Design review of a minibinder against molybdopterin synthase

A phenylalanine in the target's C-terminal tail was the most distinctive residue of this site, surrounded by side chains from two binder helices and a loop. The target was the catalytic subunit of molybdopterin synthase from Verrucomicrobiota, and the binder was a 90-residue miniprotein. All structures and outcomes here are a structural model's predictions, plausible but untested by experiment.

Target sequence: MSVGISVSLIDGPLERPRISFPLEGATGVIVEFFGVVRGCERGRSIVALDYEAYRAMAQKELERIAEEVGDRGLCHELVLIHRIGRVPVGEPSLYLRVSAERRGTAFRIAEEVIRRLKTDVPIWKAAVDAEADPKAAETVRESGSSRFRAPS

Starting binder sequence: DENFSPKQEELLMLGVRYMKGNGEKLTLKQIQDLIDKSKDLLTPKQLNELVSELNRLEVYSDGTFKGKHAFDVFYQVFQKADEEEKKALQ

Co-folded model of the target and the binder:
């Protein structure tokens, strides 16, 4: 049985991909996960998250994760959609679907894909505050110093 | 047409993992480690350009750097190095 992997980065609203029943073969479970933007980030009220990505690198890395985790983990289908750009509070930025023979397999694969996404994929988020952010003054300008050196 | 070599990809992915493990920030030690690992991937001139650009980065009050800004420098330098290599082969 070949693994059905689909990975995409999208610029618009994330809509749940349709699931058509009846399923075929030995598939006994489907797990769906939605990463939804919350109204609070590190104790501050926000109205959105702005997602940026190096798209080609992110796509390639997500595909590699899906193949390593999904194929090695015996999933039947894995669908991953990540939204790029501004995602308002309450809207999903991430959709993941994993189907497998048994629930233990599907949950394990889903958890590991999400973990790797958060640690290994060049997708960045920045909060969009409800008001001007006085904490933005944390940056100290020290440009022009010789902090780094080339190895010989 | 932004194919990095396997070694370039490995280094860029190390940078991503460093940032993700530290609130999207990089320490001075982490950036210097990435510079050191770039030695075999760049000409001496390109390596000096990399260091020069990294020394222009702003620093947070706790001595760390915004990771995306440092990562952008590595990414752009490797991309330029690949373009220079392609031209030399034509």
């Amino acid at each position: 049985m070949s693994v059905g992997i689909s990975v995409s980065l999208i610029d618009g609203p994330l809509e749940r991909p349709r699931i058509s029943f009846p399923l075929e073969g030995a598939t006994g479970v489907i797990v769906e996960f939605f990463g939804v933007v919350r109204g609070c980030e590190r104790g501050r009220s926000i109205v959105a998250l702005d997602y940026e990505a190096y798209r080609a690198m992110a796509q390639k890395e997500l595909e590699r994760i899906a193949e390593e985790v999904g194929d090695r983990g015996l999933c039947h289908e894995l669908v991953l959609i990540h939204r790029i750009g501004r995602v308002p509070v309450g809207e999903p930025s991430l959709y993941l679907r994993v189907s497998a023979e048994r629930r233990g397999t599907a949950f394990r694969i889903a958890e590991e894909v999400i973990r790797r996404l958060k640690t290994d994929v060049p997708i960045w988020k920045a909060a969009v505050d409800a008001e001007a952010d006085p904490k933005a003054a944390e940056t100290v300008r020290e440009s022009g110093s010789s902090r780094f050196r080339a190895p010989s | 047409d932004e194919n990095f070599s396997p070694k370039q990809e490995e280094l860029l992915m190390l940078g991503v993992r460093y940032m993700k493990g530290n609130g999207e920030k990089l320490t001075l030690k982490q950036i210097q480690d990435l510079i050191d690992k770039s030695k075999d991937l760049l000409t001496p001139k390109q390596l000096n350009e990399l260091v020069s650009e990294l020394n222009r980065l702003e620093v947070y009050s706790d001595g760390t750097f915004k990771g995306k800004h440092a990562f952008d420098v590595f990414y752009q330098v490797f991309q330029k190095a690949d373009e220079e290599e392609k031209k030399a082969l034509q």

That phenylalanine, Phe148, lay against the binder's second and third helices. The first and fourth helices met a patch around target Tyr54, Met57 and Trp124, while the loop after the third helix followed target residues 138 to 142. The starting design served as the first running best, and each candidate was built on the running best of the moment.

Leu57 to Trp with Asp72 to Lys was evaluated for its effect on binding, and the predicted call was unfavorable. The backbone of binder Leu57, in the loop, had hydrogen-bonded to target Arg147, and Asp72, in the fourth helix, to target Tyr54. The candidate could not be placed reliably, so the fate of those bonds was unknown.

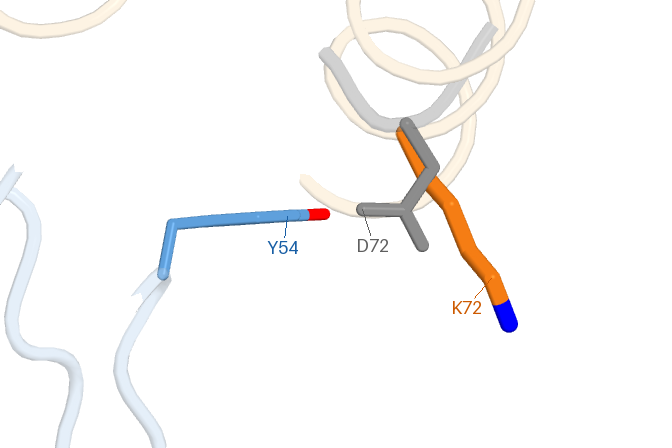
Binder Asp72 to Lys beside target Tyr54, with the old side chain in gray, the new one in orange and the target in blue. These views use one predicted model apiece and draw its polar contacts as dashes; a bond that most other predictions lack is treated as absent in the text.

Against the target, the variant with Leu47 to Ile and Arg56 to Lys was predicted to perform on par with the running best. In the third helix, Ile47 rested on target Ala150 and Pro151 as the similarly hydrophobic leucine had. Binder Arg56 had only grazed target Arg147, while Lys56 hydrogen-bonded through its backbone to target Ser143. Neither mutation was kept.

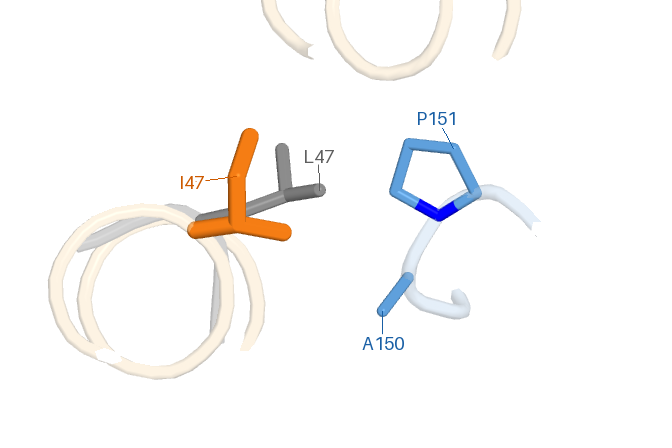
Binder Leu47 to Ile beside target Ala150 and Pro151.

As I read the prediction, Gln32 to Asp with Tyr60 to Glu was a non-event for binding. In the second helix, the shorter Asp32 gave up a hydrogen bond to the backbone of target Arg149, and loop position 60 lost its contact with target Thr139. Both interactions seemed dispensable, and the starting design stayed in place.

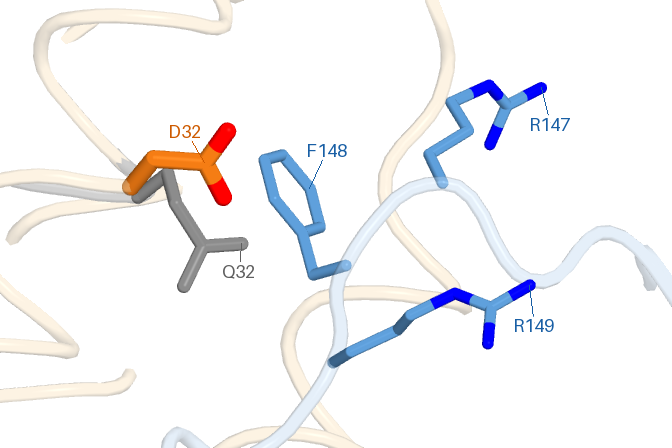
Binder Gln32 to Asp near target Arg147, Phe148 and Arg149.

Glu9 to Tyr with Glu58 to Asp received a favorable call for predicted binding and became the running best. In the first helix, Glu9 had formed a salt bridge with target Lys60. Tyr9 instead lay across target Met57, Lys60 and Glu61 and hydrogen-bonded to Glu61, a plausible fit for a broad ring with a polar tip. In the loop, Asp58 traded contact with target Thr139 and a salt bridge to Arg141 for contact with Val140. The credit could not be divided between the mutations.

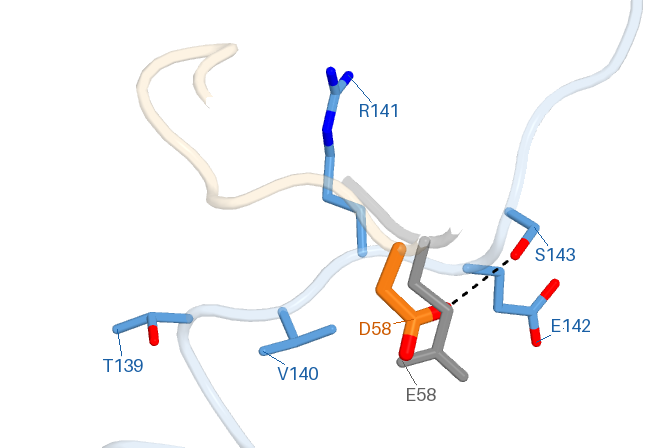
Binder Glu58 to Asp alongside target Thr139 through Ser143.

The variant with Asp58 to Glu and Tyr75 to Trp performed worse than the running best in the model. Binder Glu58 recovered its salt bridge with target Arg141 but left Val140. In the fourth helix, Tyr75 had touched target Tyr54 and Met57, whereas the larger Trp75 reached only Tyr54. The restored charge pair apparently did not make up for the other changes.

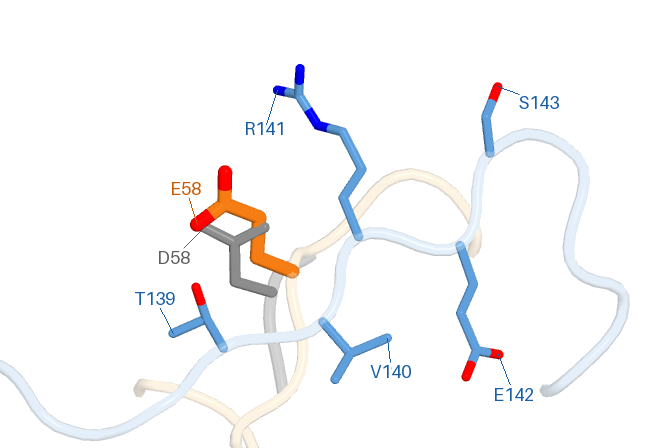
Binder Asp58 to Glu alongside target Thr139 through Ser143.

The way I saw it, Tyr9 to Arg with Gly23 to Tyr was a loss for predicted binding. Binder Arg9 formed a salt bridge with target Glu61, but it left Met57 and Lys60 and sat close to the target's positively charged Arg64. Repulsion and lost ring contact may have outweighed the closer contact that loop residue Tyr23 made with target Arg42.

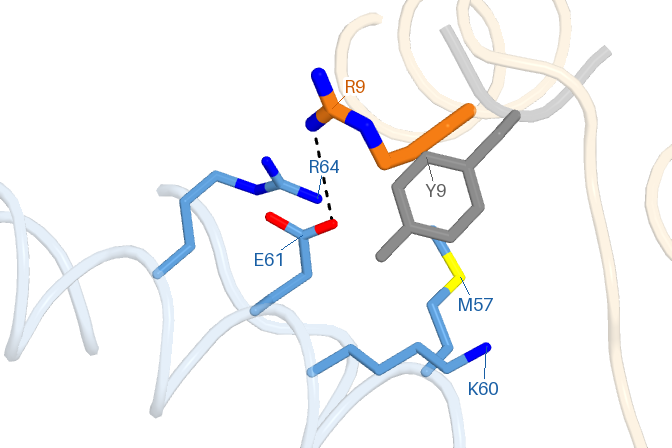
Binder Tyr9 to Arg among target Met57, Lys60, Glu61 and Arg64.

Arg17 to Tyr with Tyr75 to Ile was evaluated next, and the computed call was unfavorable. Binder Arg17, in the first helix, had paired with target Asp120, while the uncharged Tyr17 found no lasting partner. Binder Ile75 kept target Tyr54 but lost Met57. Either change could have been responsible.

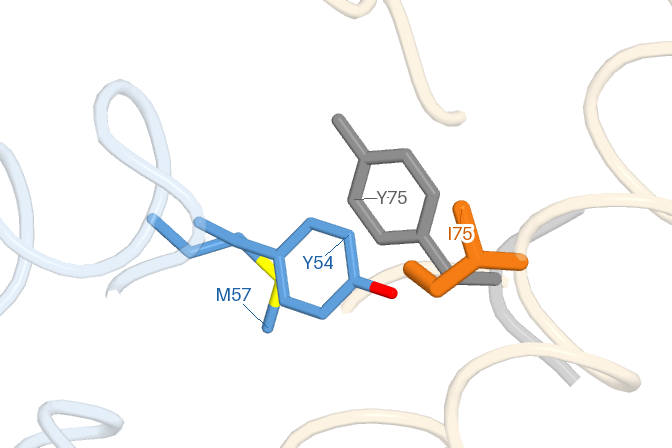
Binder Tyr75 to Ile beside target Tyr54 and Met57.

Against the target, the variant with Asp58 to Pro and Phe65 to Glu was predicted to perform far worse than the running best. In the binder loop, Asp58 had touched target Val140, and Phe65 had lain against target Arg147 and Phe148. No trustworthy arrangement emerged for the candidate. Replacing an aromatic neighbor of Phe148 with a carboxylate was a plausible cause, although this pair did not isolate it.

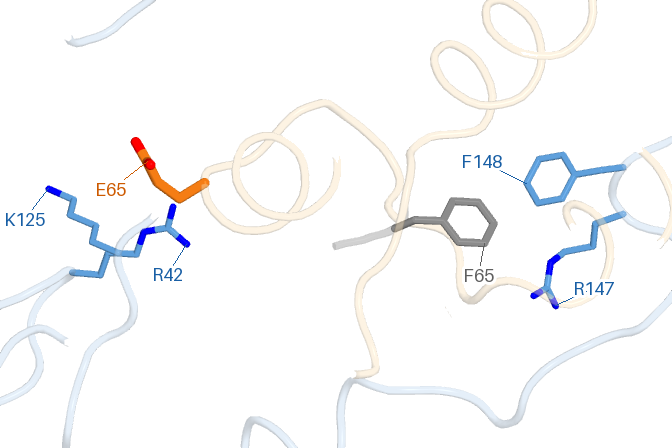
Binder Phe65 to Glu, with the variant laid onto the earlier design's pose, near target Arg42, Lys125, Arg147 and Phe148.

I read Leu54 to Gln with Phe71 to Trp as a loss for modelled binding. Binder Gln54, in the third helix, still touched target Phe148, and Trp71, in the fourth, still met target Tyr54, Met57 and Trp124. The unchanged contacts did not explain the result, though added polarity at one site or bulk at the other might have mattered.

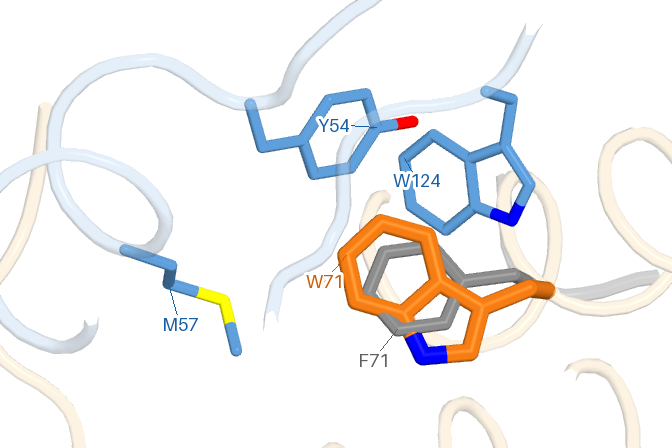
Binder Phe71 to Trp among target Tyr54, Met57 and Trp124.

For Tyr9 to Glu with Ile35 to Lys, the predicted call was strongly unfavorable. Binder Glu9 formed salt bridges with target Lys60 and Arg64 but gave up Met57 and Glu61. In the second helix, Lys35 lost the contact isoleucine had made with target Phe148. The binder shifted, and its Leu28 and Ile31 also came away from that ring, suggesting that a charge had disrupted the hydrophobic cluster.

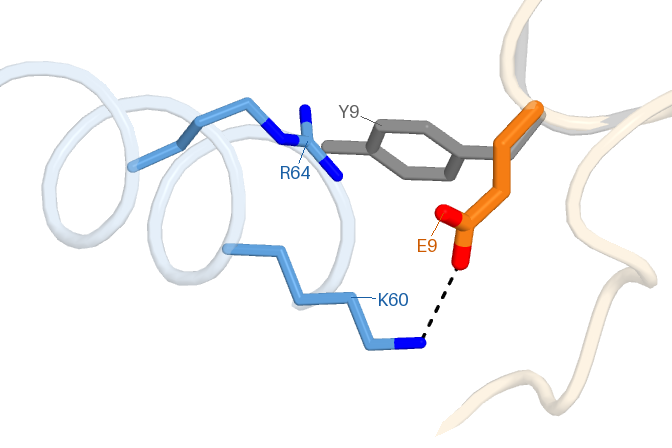
Binder Tyr9 to Glu near target Lys60 and Arg64, with the old binder laid onto the new pose.

The variant with Leu57 to Ala and Asp72 to Tyr performed far worse than the running best in the prediction. Binder Ala57 lost the hydrogen bonds that leucine's backbone had made to target Ser143 and Arg147. Binder Tyr72 still touched target Tyr54 but no longer hydrogen-bonded to it. The losses extended to the contact between binder Phe71 and target Trp124 and the salt bridge between binder Arg17 and target Asp120.

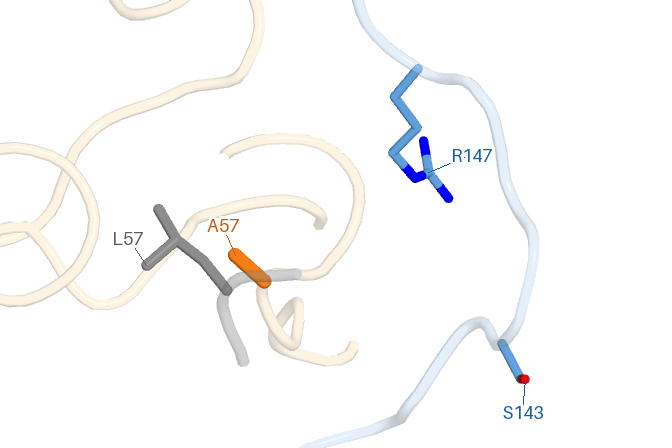
Binder Leu57 to Ala near target Ser143 and Arg147.

To my eye, Asn55 to Met with Val59 to Arg was a loss for predicted binding. The amide of Asn55, in the third helix, had hydrogen-bonded to the backbone of target Arg147 and Phe148, which a methionine side chain cannot do. Binder Val59 had paired backbone to backbone with target Arg141. Neither replacement held a stable contact, and the binder moved, drawing its Leu28 and Ile31 off target Phe148.

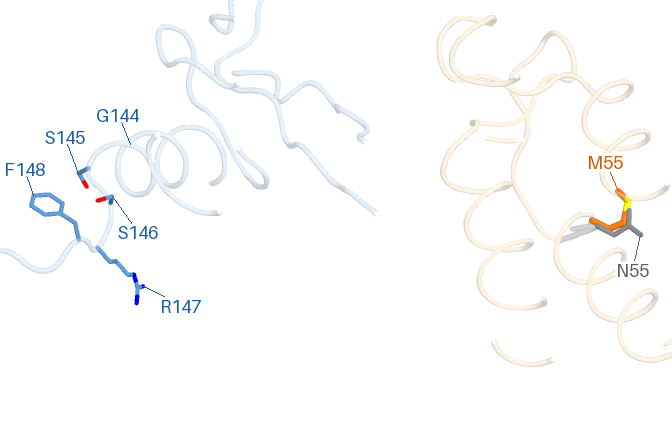
Binder Asn55 to Met alongside target Gly144 through Phe148.

Leu57 to Phe with Tyr75 to Arg drew an unfavorable call from the model. Binder Phe57 lost the backbone bonds to target Ser143 and Arg147, and Arg75 touched target Tyr54 without reaching Met57. Since both a small and a large replacement lost those bonds, leucine may have helped shape the loop, though it was never changed alone.

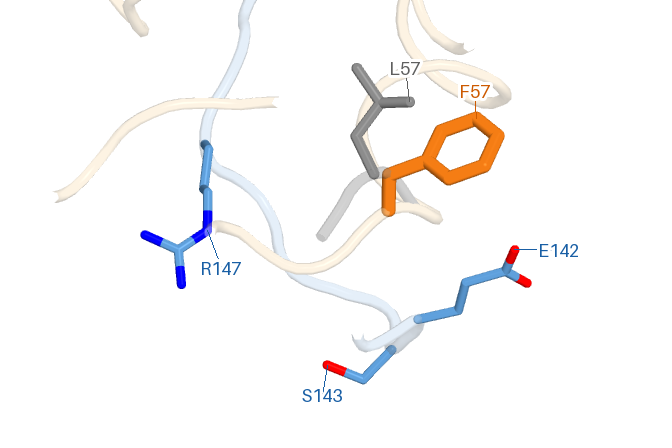
Binder Leu57 to Phe near target Glu142, Ser143 and Arg147.

Against the target, the variant with Val16 to Leu and Tyr75 to Ala was predicted to perform better than the running best, and both mutations were carried forward. In the first helix, Val16 had touched only target Pro122. The longer Leu16 also reached target Asp120, Val121 and Trp124, probably filling that largely nonpolar surface more fully. Binder Ala75 kept target Tyr54 and lost Met57, so losing that contact could not by itself explain the earlier results at position 75. Binder Glu2 also settled against target Tyr54, Arg55 and Ala56, perhaps using room the alanine had freed, while binder Arg17 lost its salt bridge.

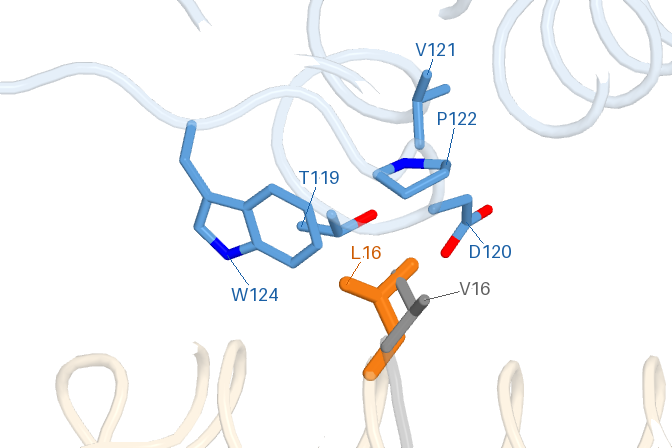
Binder Val16 to Leu beside target Thr119, Asp120, Val121, Pro122 and Trp124.

The way I saw it, Ile35 to Val with Phe71 to Glu was a large loss for predicted binding. Binder Ile35 had touched target Phe148, and Phe71 had spanned target Tyr54, Met57 and Trp124. The model found no dependable placement for the candidate. A charge facing that hydrophobic patch seemed the harsher change, but trimming position 35 could have contributed.

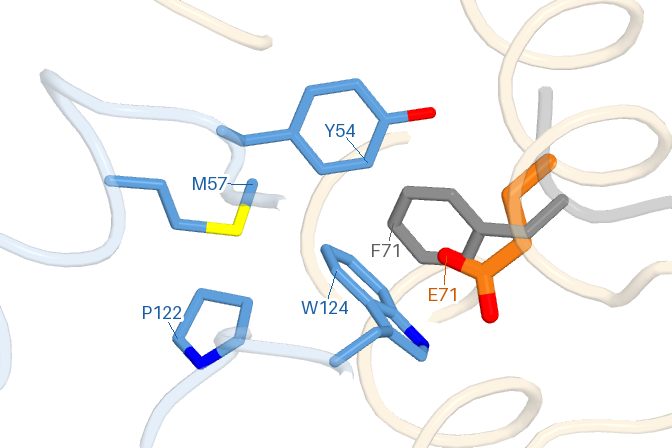
Binder Phe71 to Glu near target Tyr54, Met57, Pro122 and Trp124.

Glu2 to Asp with Tyr9 to Gln was evaluated for its effect on binding, and the computed call was unfavorable. Near the binder's N-terminus, the shorter Asp2 kept hydrogen bonds to the backbone of target Arg55 and Ala56 but missed that of Met57. Binder Gln9 preserved the hydrogen bond to target Glu61 without the ring's broad contact, hinting that the bond alone was not enough.

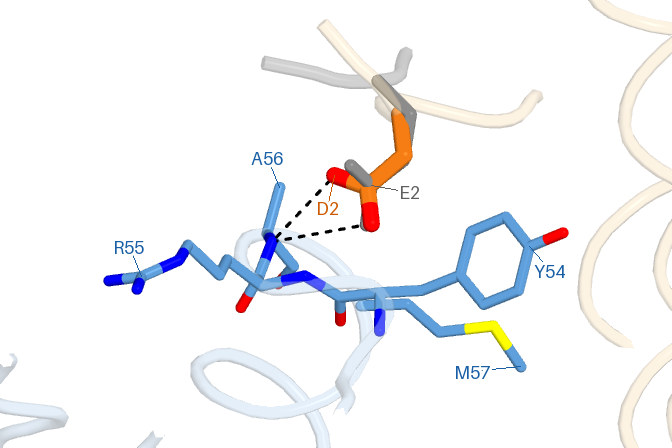
Binder Glu2 to Asp alongside target Tyr54 through Met57.

The variant with Tyr9 to Gln and Leu28 to Trp performed worse than the running best in the model. Here binder Gln9 touched target Met57 and hydrogen-bonded to Lys60 and Glu61, but no longer lay along those charged side chains. In the second helix, Trp28 kept target Phe148 and added contact with Arg147, including a hydrogen bond to its backbone. The missing tyrosine ring or the tryptophan's bulk may have outweighed those additions.

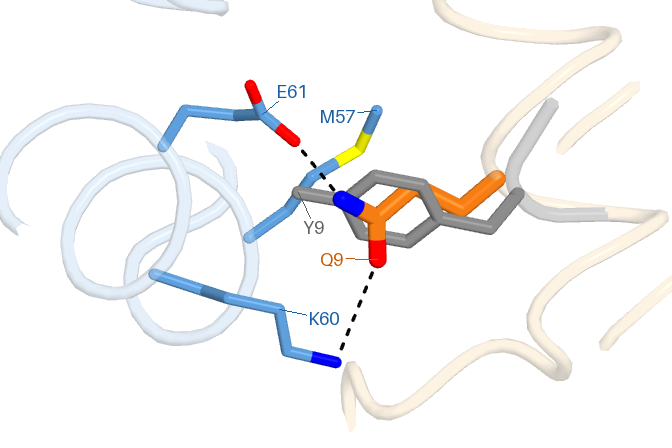
Binder Tyr9 to Gln among target Met57, Lys60 and Glu61.

As I read it, Leu28 to Glu with Asp58 to Pro was a gain for predicted binding, and both mutations were kept. Binder Glu28 retained contact with target Phe148 and added a salt bridge to Arg147, plausibly because its methylenes could meet the ring while its carboxylate met the charge. Loop position 58 moved from target Thr139 to Val140, and proline may have stiffened the loop. Neither mutation was isolated, but proline's presence here pointed to Phe65 to Glu as the likelier cause of that earlier pair's large loss.

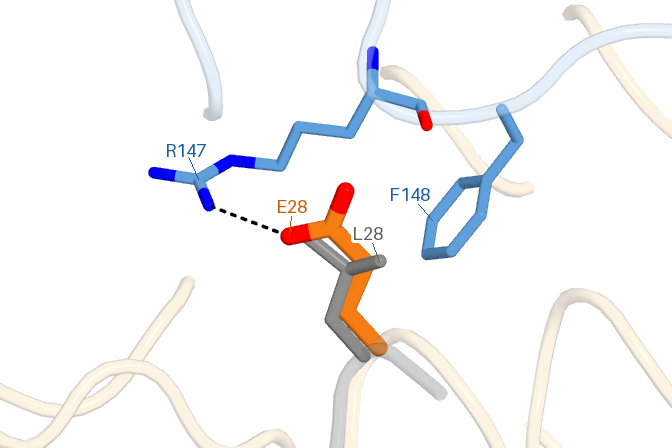
Binder Leu28 to Glu beside target Arg147 and Phe148.

That candidate was the best overall, ranking far above the start in predicted binding, with a confidently modelled interface. Relative to the start, it carried Glu9 to Tyr, Val16 to Leu, Leu28 to Glu, Glu58 to Pro and Tyr75 to Ala.

Final binder sequence: DENFSPKQYELLMLGLRYMKGNGEKLTEKQIQDLIDKSKDLLTPKQLNELVSELNRLPVYSDGTFKGKHAFDVFAQVFQKADEEEKKALQ

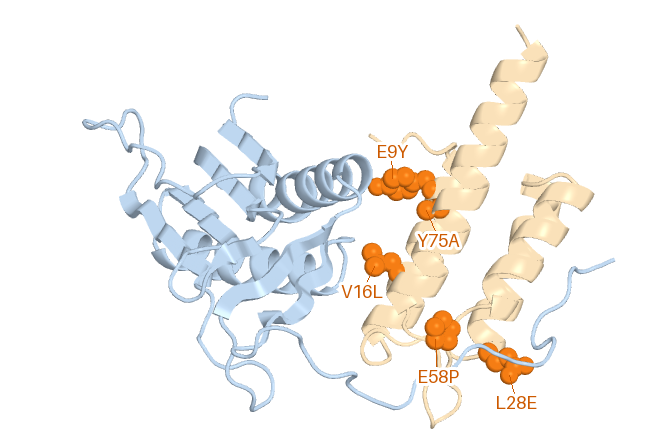
The whole final complex, with the target in pale blue, the binder in pale orange and the side chains that differ from the start as orange spheres.

On the body of the target, the predictions favored close, mostly nonpolar contact. That meant binder Phe71 against target Tyr54, Met57 and Trp124, a tyrosine at binder position 9 across target Met57, Lys60 and Glu61, and a leucine at position 16 over target Pro122, accompanied by a small residue at 75. Binder Glu2 and Asp72 supplied hydrogen bonds at and around target Tyr54.

Along the tail, they favored enclosing target Phe148 with the binder's hydrophobic Ile31, Ile35, Val51, Leu54 and Phe65, with Glu28 answering target Arg147. They also favored keeping binder Asn55 and Val59 for bonds to the target backbone, with leucine and proline at loop positions 57 and 58. Because mutations came in pairs, each preference remained an inference. The changes to avoid, on these predictions, were charges at binder positions 35, 65 and 71, replacement of Leu57, and exchange of the Tyr9 ring for a flexible polar or charged side chain.